The binder covers one face of a bacterial AF1514 family protein: a helix carrying both hydrophobic and charged side chains, together with a neighbouring strand and loop. The binder is a nanobody, with three CDR loops on a framework, and residues are numbered sequentially along each chain rather than by an antibody scheme.

Target: MQNILVSITGTELDFDSARGMAFSLAEKGNKDTSLVAWHDGIKQKHSPCCVRCELGGRPGWEVYGENHQGRLMIIFNDRQYVFIHT

Starting design: QVQLQESGGGLVQAGGSLRLSCAASGNISGIKYYGWYRQAPGKEREFVAGITRSNTDDADSVKGRFTISRDNAKNTVYLQMNSLKPEDTAVYYCAAFDSDVVRLYWGQGTQVTVSS

Computed backbone of the complex, before any changes:
């Protein structure tokens, strides 16, 4: 799974903006991309909501994404928001 | 460099409609996301709506009232605003994200004022 690190400064980044930007990045390599996991570091929420909090020192949502065809992990502002796409 | 120019703002009565436009120019081949944002006096800038090639999204506060769309031939993004409320009064900004160089660009903003 490939990582892309994105730093957005000069404005306060919100989840919806980050999700849209992440989608646009993922569409470059896969026009049928799907969002399989995400993390909102501000609200401390993630999807899928029912995975283990941690698995082998890694967040459960991250491991889930990797095991469910996650191709690309897009990381905003030092994990403020994270999106895993196919 | 990318330039974004908003237009279509103005004064409108509550219940009315406006259509905002955002024209993109410059080296725009990498722009794969556009967003509309707004900032009321004394408040932080907030997300209104966003669009990619295949997806759109909007904030809960404007769902069912605002619609984002794009015309790729004109390199222009629109925000159709219906059923306007005084709470929608703000400066509206267009933003564009270049996914090739991973860079976000902002327009100068257009004022929308909704009177009772």
């Amino acid at each position: 799974m490939q990582n892309i690190l994105v730093s957005i400064t000069g404005t306060e980044l919100d989840f919806d903006s980050a999700r849209g930007m992440a989608f646009s990045l993922a569409e470059k390599g896969n026009k049928d991309t799907s969002l399989v996991a995400w993390h909102d570091g501000i609200k401390q929420k993630h999807s899928p909501c029912c995975v283990r909090c941690e698995l082998g020192g890694r967040p459960g949502w991250e491991v889930y994404g990797e095991n469910h065809q996650g191709r690309l992990m897009i990381i905003f502002n030092d994990r403020q928001y994270v999106f895993i796409h196919t | 460099q990318v330039q974004l120019q908003e237009s279509g703002g103005g004064l409108v009565q509550a219940g009315g409609s406006l259509r905002l436009s955002c024209a993109a120019s410059g080296n725009i081949s990498g722009i794969k996301y556009y967003g509309w944002y707004r900032q009321a006096p004394g408040k932080e800038r907030e997300f209104v709506a966003g669009i990619t090639r295949s997806n759109t999204d909007d904030a809960d506060s404007v769902k069912g009232r605002f619609t984002i769309s794009r015309d790729n031939a004109k390199n222009t993004v629109y925000l159709q605003m219906n059923s306007l409320k005084p709470e929608d009064t703000a400066v509206y900004y267009c933003a564009a994200f270049d996914s090739d160089v991973v860079r976000l660009y902002w327009g100068q903003g257009t004022q929308v004022t909704v009177s009772s």

All structures and binding changes here are computed, and none has been checked by experiment. Each candidate makes substitutions in the working design, the best binder so far, and is compared with it.

## Positions 33, 100 and 104

This candidate has tryptophan in place of Tyr33 in CDR1 and, in CDR3, threonine in place of Asp100 and proline in place of Leu104. Tyr33 rests on the target's Gly20 and Met21, Asp100 forms a salt bridge with its Lys28, and Leu104 touches its Met21.

Predicted affinity falls sharply. No reliable pose emerges, and the loss cannot be assigned to any one substitution. The starting design stays.

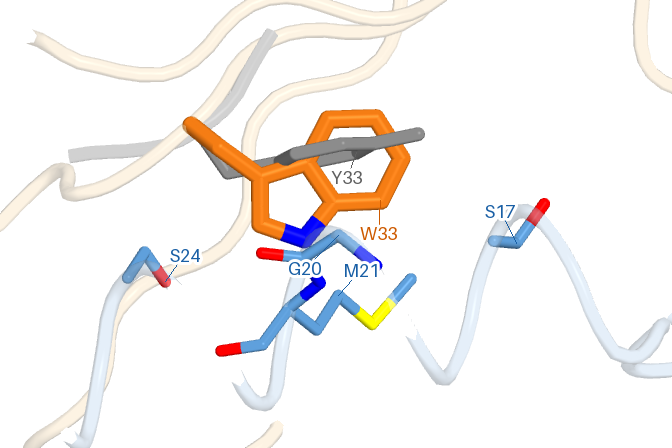
Tryptophan in place of Tyr33, laid onto the earlier pose near target Gly20 and Met21, with the old side chain gray, the new one orange and target residues blue. These views use one predicted model apiece and draw its polar contacts as dashes; the text follows the consensus of the predictions, so the two can differ.

## Isoleucine at 97

Isoleucine goes in place of Phe97, whose CDR3 ring lies against the target's Met21 and Leu25.

The complex is likely far looser, and the candidate is dropped. The model cannot place it with confidence. A shorter, branched side chain may be unable to cover this hydrophobic patch as a flat ring does.

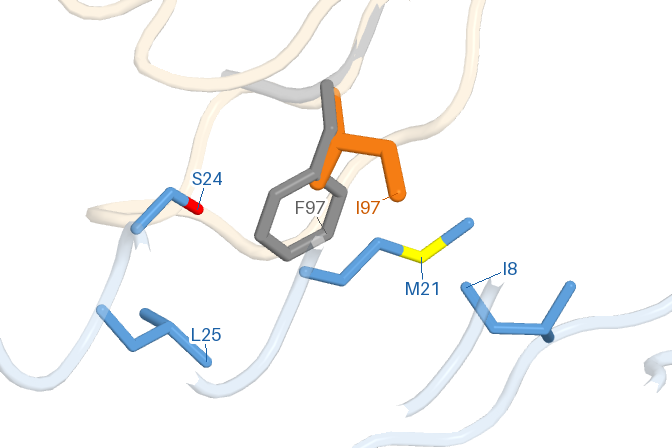
Isoleucine in place of Phe97, laid onto the earlier pose near target Met21 and Leu25.

## Tryptophan at 97

With tryptophan in place of Phe97, a larger ring faces the same target residues, Met21 and Leu25.

Predicted binding deteriorates greatly, again without a trustworthy pose. Aromatic character alone seems insufficient, and ring size and shape probably matter. Phe97 stays.

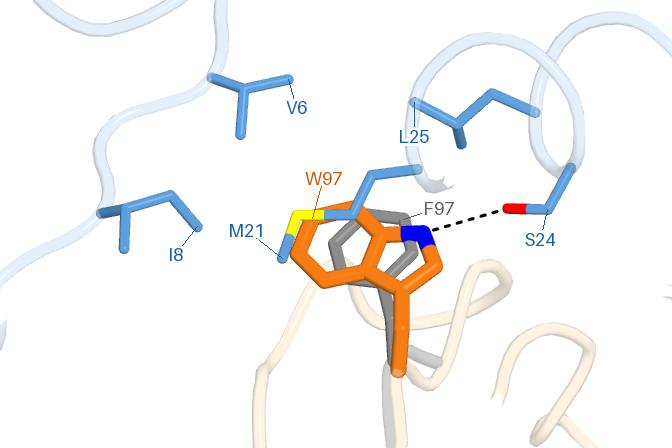
Tryptophan in place of Phe97, with target Val6, Ile8, Met21, Ser24 and Leu25.

## Glycine at 32

This candidate has glycine in place of Lys32, a CDR1 residue that leans on the target's Ser24.

Computed affinity rises greatly, and this becomes the working design. Gly32 only grazes the target's Ser24 and Glu27. The binder's Arg53 trades a hydrogen bond to the backbone of target Lys31 for one from its own backbone to Glu27. Removing the long side chain may relieve crowding, or glycine may let the loop settle better.

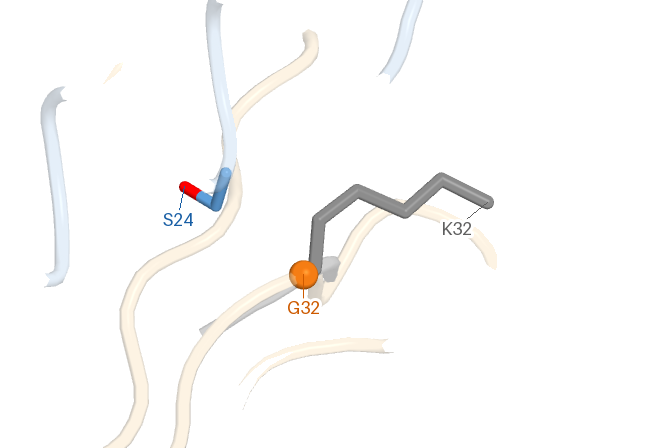
Glycine in place of Lys32, beside target Ser24.

## Glycine at 55

Glycine goes in place of Asn55, which sits in CDR2 against the target's Phe23.

The complex is likely tighter, and the substitution is kept. Gly55 makes no lasting contact, but other binder residues shift. Arg53 exchanges its backbone hydrogen bond to target Glu27 for a salt bridge, Thr52 leaves target Ser24 and Glu27 for Gly20, and Phe47 reaches target Asp14. A more flexible turn plausibly allows this reseating.

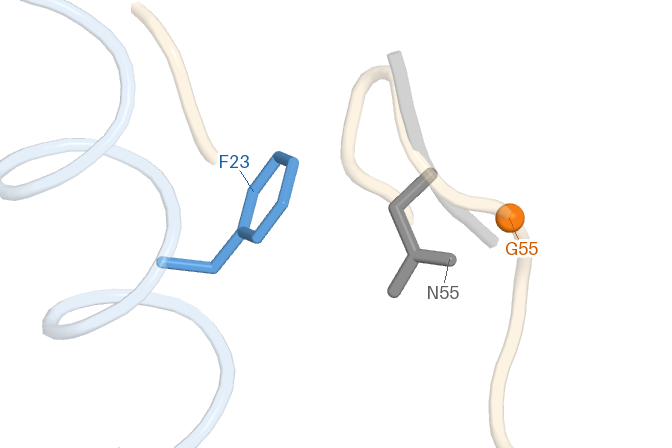
Glycine in place of Asn55, beside target Phe23.

## Proline at 32

Here proline is in place of Gly32, which lightly brushes the target's Ser24 and Glu27.

Modelled binding deteriorates sharply, so Gly32 stays. Pro32 presses on Ser24, while the binder's Tyr33 loses target Met21 and its Thr52 loses target Gly20. Lysine and proline both touch Ser24 and both trail glycine, suggesting that this position needs space or backbone freedom.

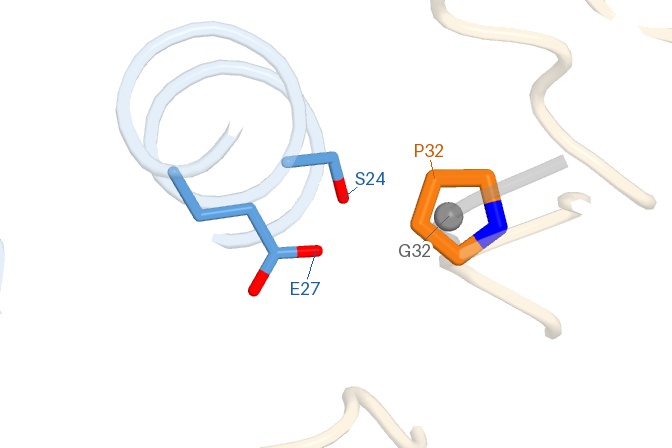
Proline in place of Gly32, with target Ser24 and Glu27.

## Alanine at 54

Alanine goes in place of Ser54, a CDR2 residue now resting on the target's Phe23.

Predicted affinity barely moves, and the working design is unchanged. Ala54 keeps the same contact, so the hydroxyl appears dispensable against this aromatic ring.

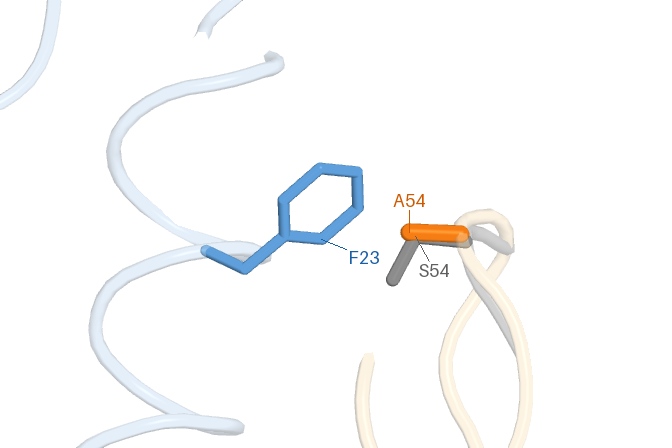
Alanine in place of Ser54, beside target Phe23.

## Glycine at 104

This candidate has glycine in place of Leu104, which touches the target's Met21 from CDR3.

The complex is likely much looser, and Leu104 is retained. Gly104 has no persistent contact with the target. Losing the side chain probably uncovers hydrophobic surface and may also slacken the loop.

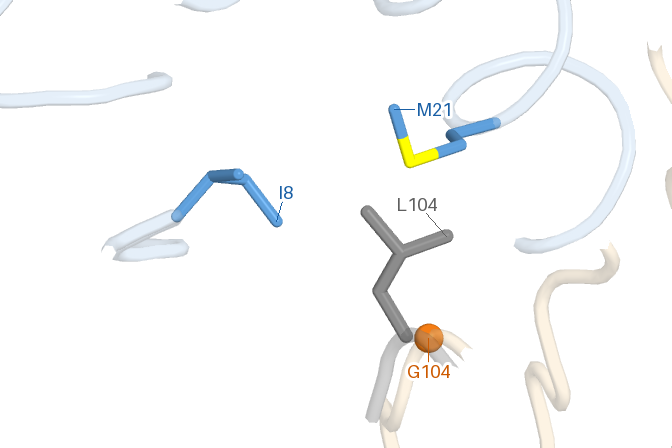
Glycine in place of Leu104, with target Ile8 and Met21.

## Positions 54, 99 and 102

Alanine in place of Ser54 is combined with two CDR3 substitutions, threonine in place of Ser99 and isoleucine in place of Val102. Ser54 touches the target's Phe23, and Val102 its Val6. Ser99 lies on target Ser24 and Leu25, with a backbone hydrogen bond to Lys28.

Predicted binding improves, and all three enter the working design. The old contacts at these positions persist, while Thr99 also leans on target Lys28 and Ile102 reaches Leu25. The binder's framework residues Tyr37 and Arg45 engage target Thr11, its Glu44 no longer has a like-charge encounter with target Glu12, and its Leu104 leaves target Met21.

Since Ala54 alone made little difference, fuller packing by the CDR3 pair is the likelier cause, though neither is tested separately.

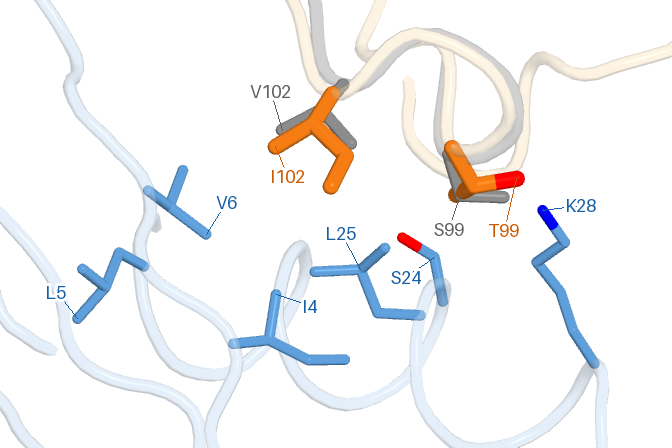
Threonine in place of Ser99 and isoleucine in place of Val102, with target Val6, Ser24, Leu25 and Lys28.

## Glutamate at 97

Glutamate goes in place of Phe97, which now contacts the target's Val6, Ile8, Met21 and Leu25.

Computed affinity drops steeply, with no dependable pose, and the candidate is set aside. Burying a charge among these nonpolar side chains would likely be costly.

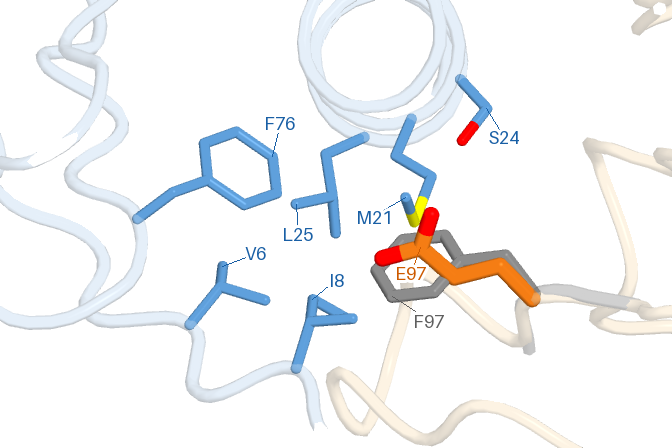
Glutamate in place of Phe97, laid onto the earlier pose near target Val6, Ile8, Met21 and Leu25.

## Methionine at 99

This candidate has methionine in place of Thr99, which touches the target's Ser24, Leu25 and Lys28 and hydrogen-bonds to Lys28 through its backbone.

The complex is likely far looser, so Thr99 stays. Met99 keeps those contacts, but the binder's Tyr37 and Arg45 lose target Thr11. The local contacts do not explain the loss, though the longer side chain may tilt the binder away from the target's loop.

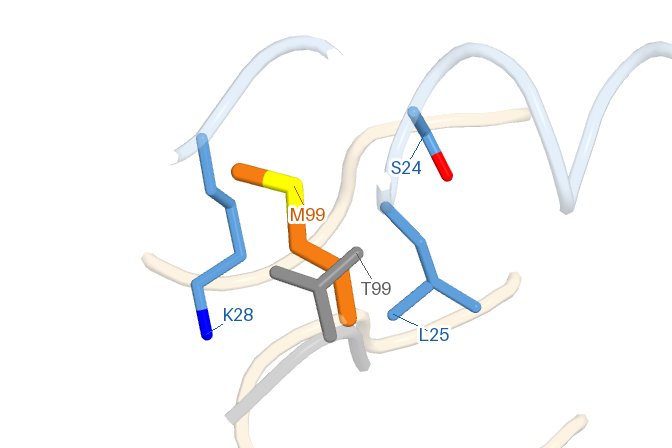
Methionine in place of Thr99, with target Ser24, Leu25 and Lys28.

## Positions 54, 102 and 104

The substitutions are phenylalanine in place of Ala54, valine in place of Ile102 and arginine in place of Leu104. Ala54 touches the target's Phe23, Ile102 its Val6 and Leu25, and Leu104 now its Ile8.

Modelled binding deteriorates greatly, and none is kept. No credible pose is found. A charge beside Ile8 is one suspect, but added bulk at 54 or reduced packing at 102 could also contribute.

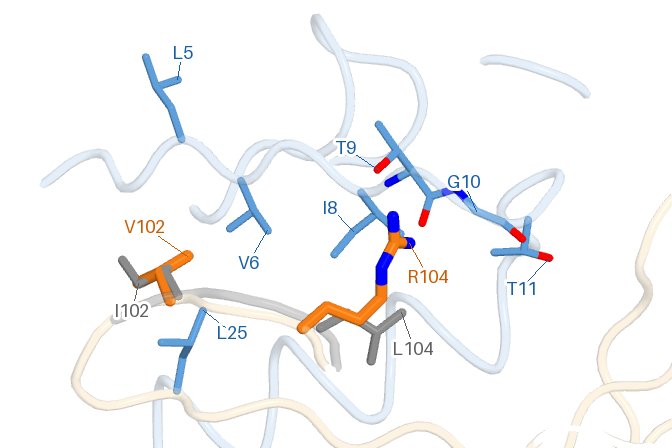
Arginine in place of Leu104 and valine in place of Ile102, laid onto the earlier pose near target Val6, Ile8 and Leu25.

## Isoleucine at 104

Isoleucine goes in place of Leu104, which rests against the target's Ile8.

Predicted affinity holds about level, and Leu104 stays. Ile104 makes the same contact, suggesting that hydrophobic bulk matters more here than exact branching.

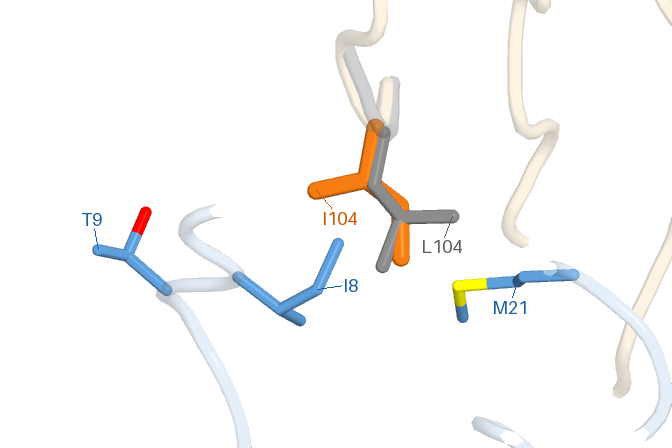
Isoleucine in place of Leu104, with target Ile8, Thr9 and Met21.

## Tryptophan at 97 in a new setting

Tryptophan in place of Phe97 is now tried in the current working design, where the ring touches the target's Val6, Ile8, Met21 and Leu25.

The complex is likely looser, and Phe97 is retained. Trp97 keeps Ile8 and Met21 and hydrogen-bonds to target Ser24 and the Met21 backbone, but loses Val6 and Leu25. The binder's Tyr37 shifts from target Thr11 to Ser17, and its Arg45 loses backbone hydrogen bonds to Thr11 and Glu12. The new polar bonds apparently cannot repay the poorer fit.

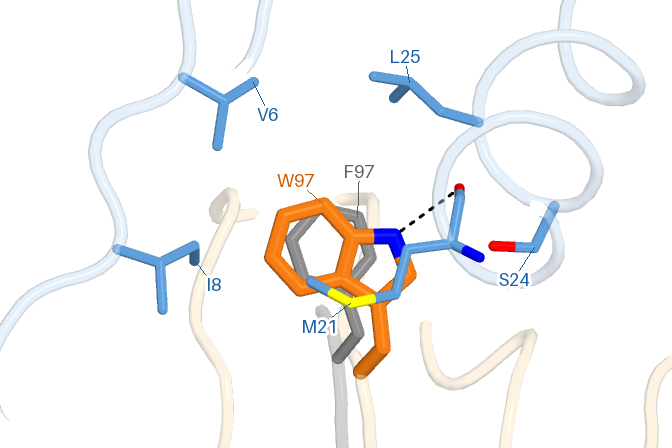
Tryptophan in place of Phe97, with target Val6, Ile8, Met21, Ser24 and Leu25.

## Serine at 53

This candidate has serine in place of Arg53. The CDR2 arginine lies along the target's Glu27, forms a salt bridge with it and hydrogen-bonds to the backbone of target Lys31.

Predicted binding is essentially unchanged, and Arg53 stays. Ser53 keeps only a hydrogen bond to Glu27. The salt bridge may be worth little, perhaps because water competes for it.

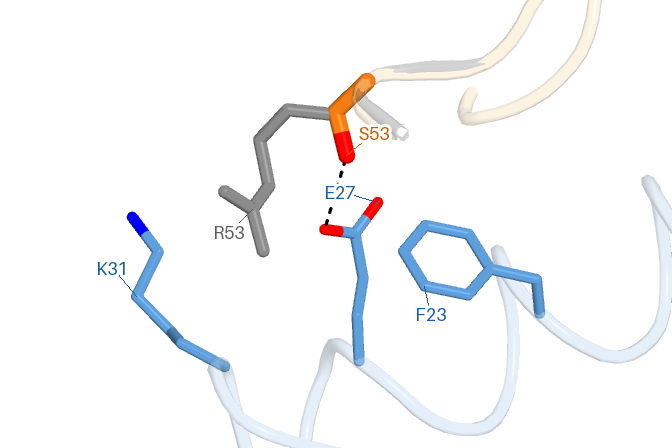
Serine in place of Arg53, with target Phe23, Glu27 and Lys31.

## Lysine at 53

Lysine in place of Arg53 keeps a positive charge where arginine engages the target's Glu27 and Lys31.

Computed affinity again hardly moves, and the working design stands. Lys53 rests on Glu27 without the salt bridge or hydrogen bond, further suggesting that neither is essential.

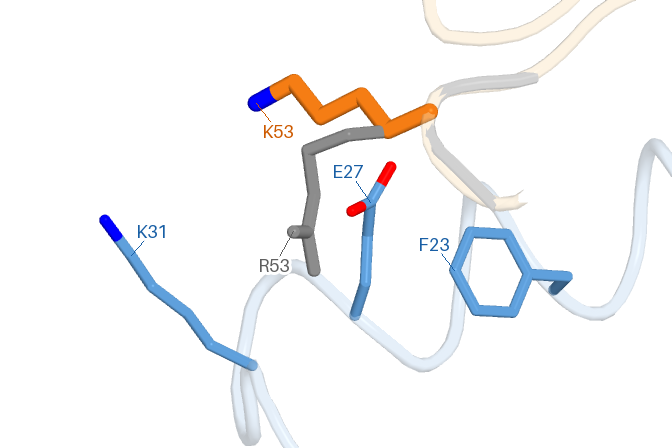
Lysine in place of Arg53, with target Phe23, Glu27 and Lys31.

## What the predictions favor

The best design carries Gly32, Ala54, Gly55, Thr99 and Ile102. It has a confidently modelled interface and is predicted to bind far better than the starting design.

Final design: QVQLQESGGGLVQAGGSLRLSCAASGNISGIGYYGWYRQAPGKEREFVAGITRAGTDDADSVKGRFTISRDNAKNTVYLQMNSLKPEDTAVYYCAAFDTDVIRLYWGQGTQVTVSS

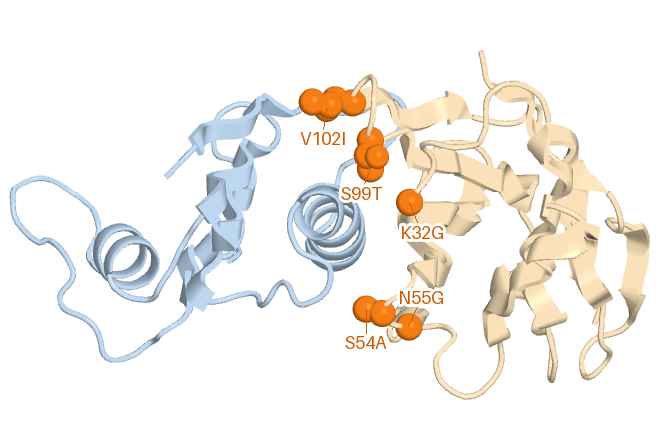
The final complex, with the target pale blue, the binder pale orange and the side chains that differ from the start as orange spheres.

The predictions favor close hydrophobic packing by CDR3 over the target's Val6, Ile8, Met21 and Leu25. On the binder, that means phenylalanine at 97, leucine or isoleucine at 104, and compact threonine at 99 together with isoleucine at 102. Along the target's helix, they favor glycine at binder positions 32 and 55. Serine or alanine serves at 54, and arginine, lysine or serine at 53.

Framework contacts from Tyr37 and Arg45 to target Thr11 look worth preserving. The binder's Asp57 and Asp100 form salt bridges with target Arg19 and Lys28, but neither is tested alone.

The choices to avoid, on these predictions, are proline at 32, methionine at 99, glycine at 104, and a branched, oversized or acidic replacement for Phe97.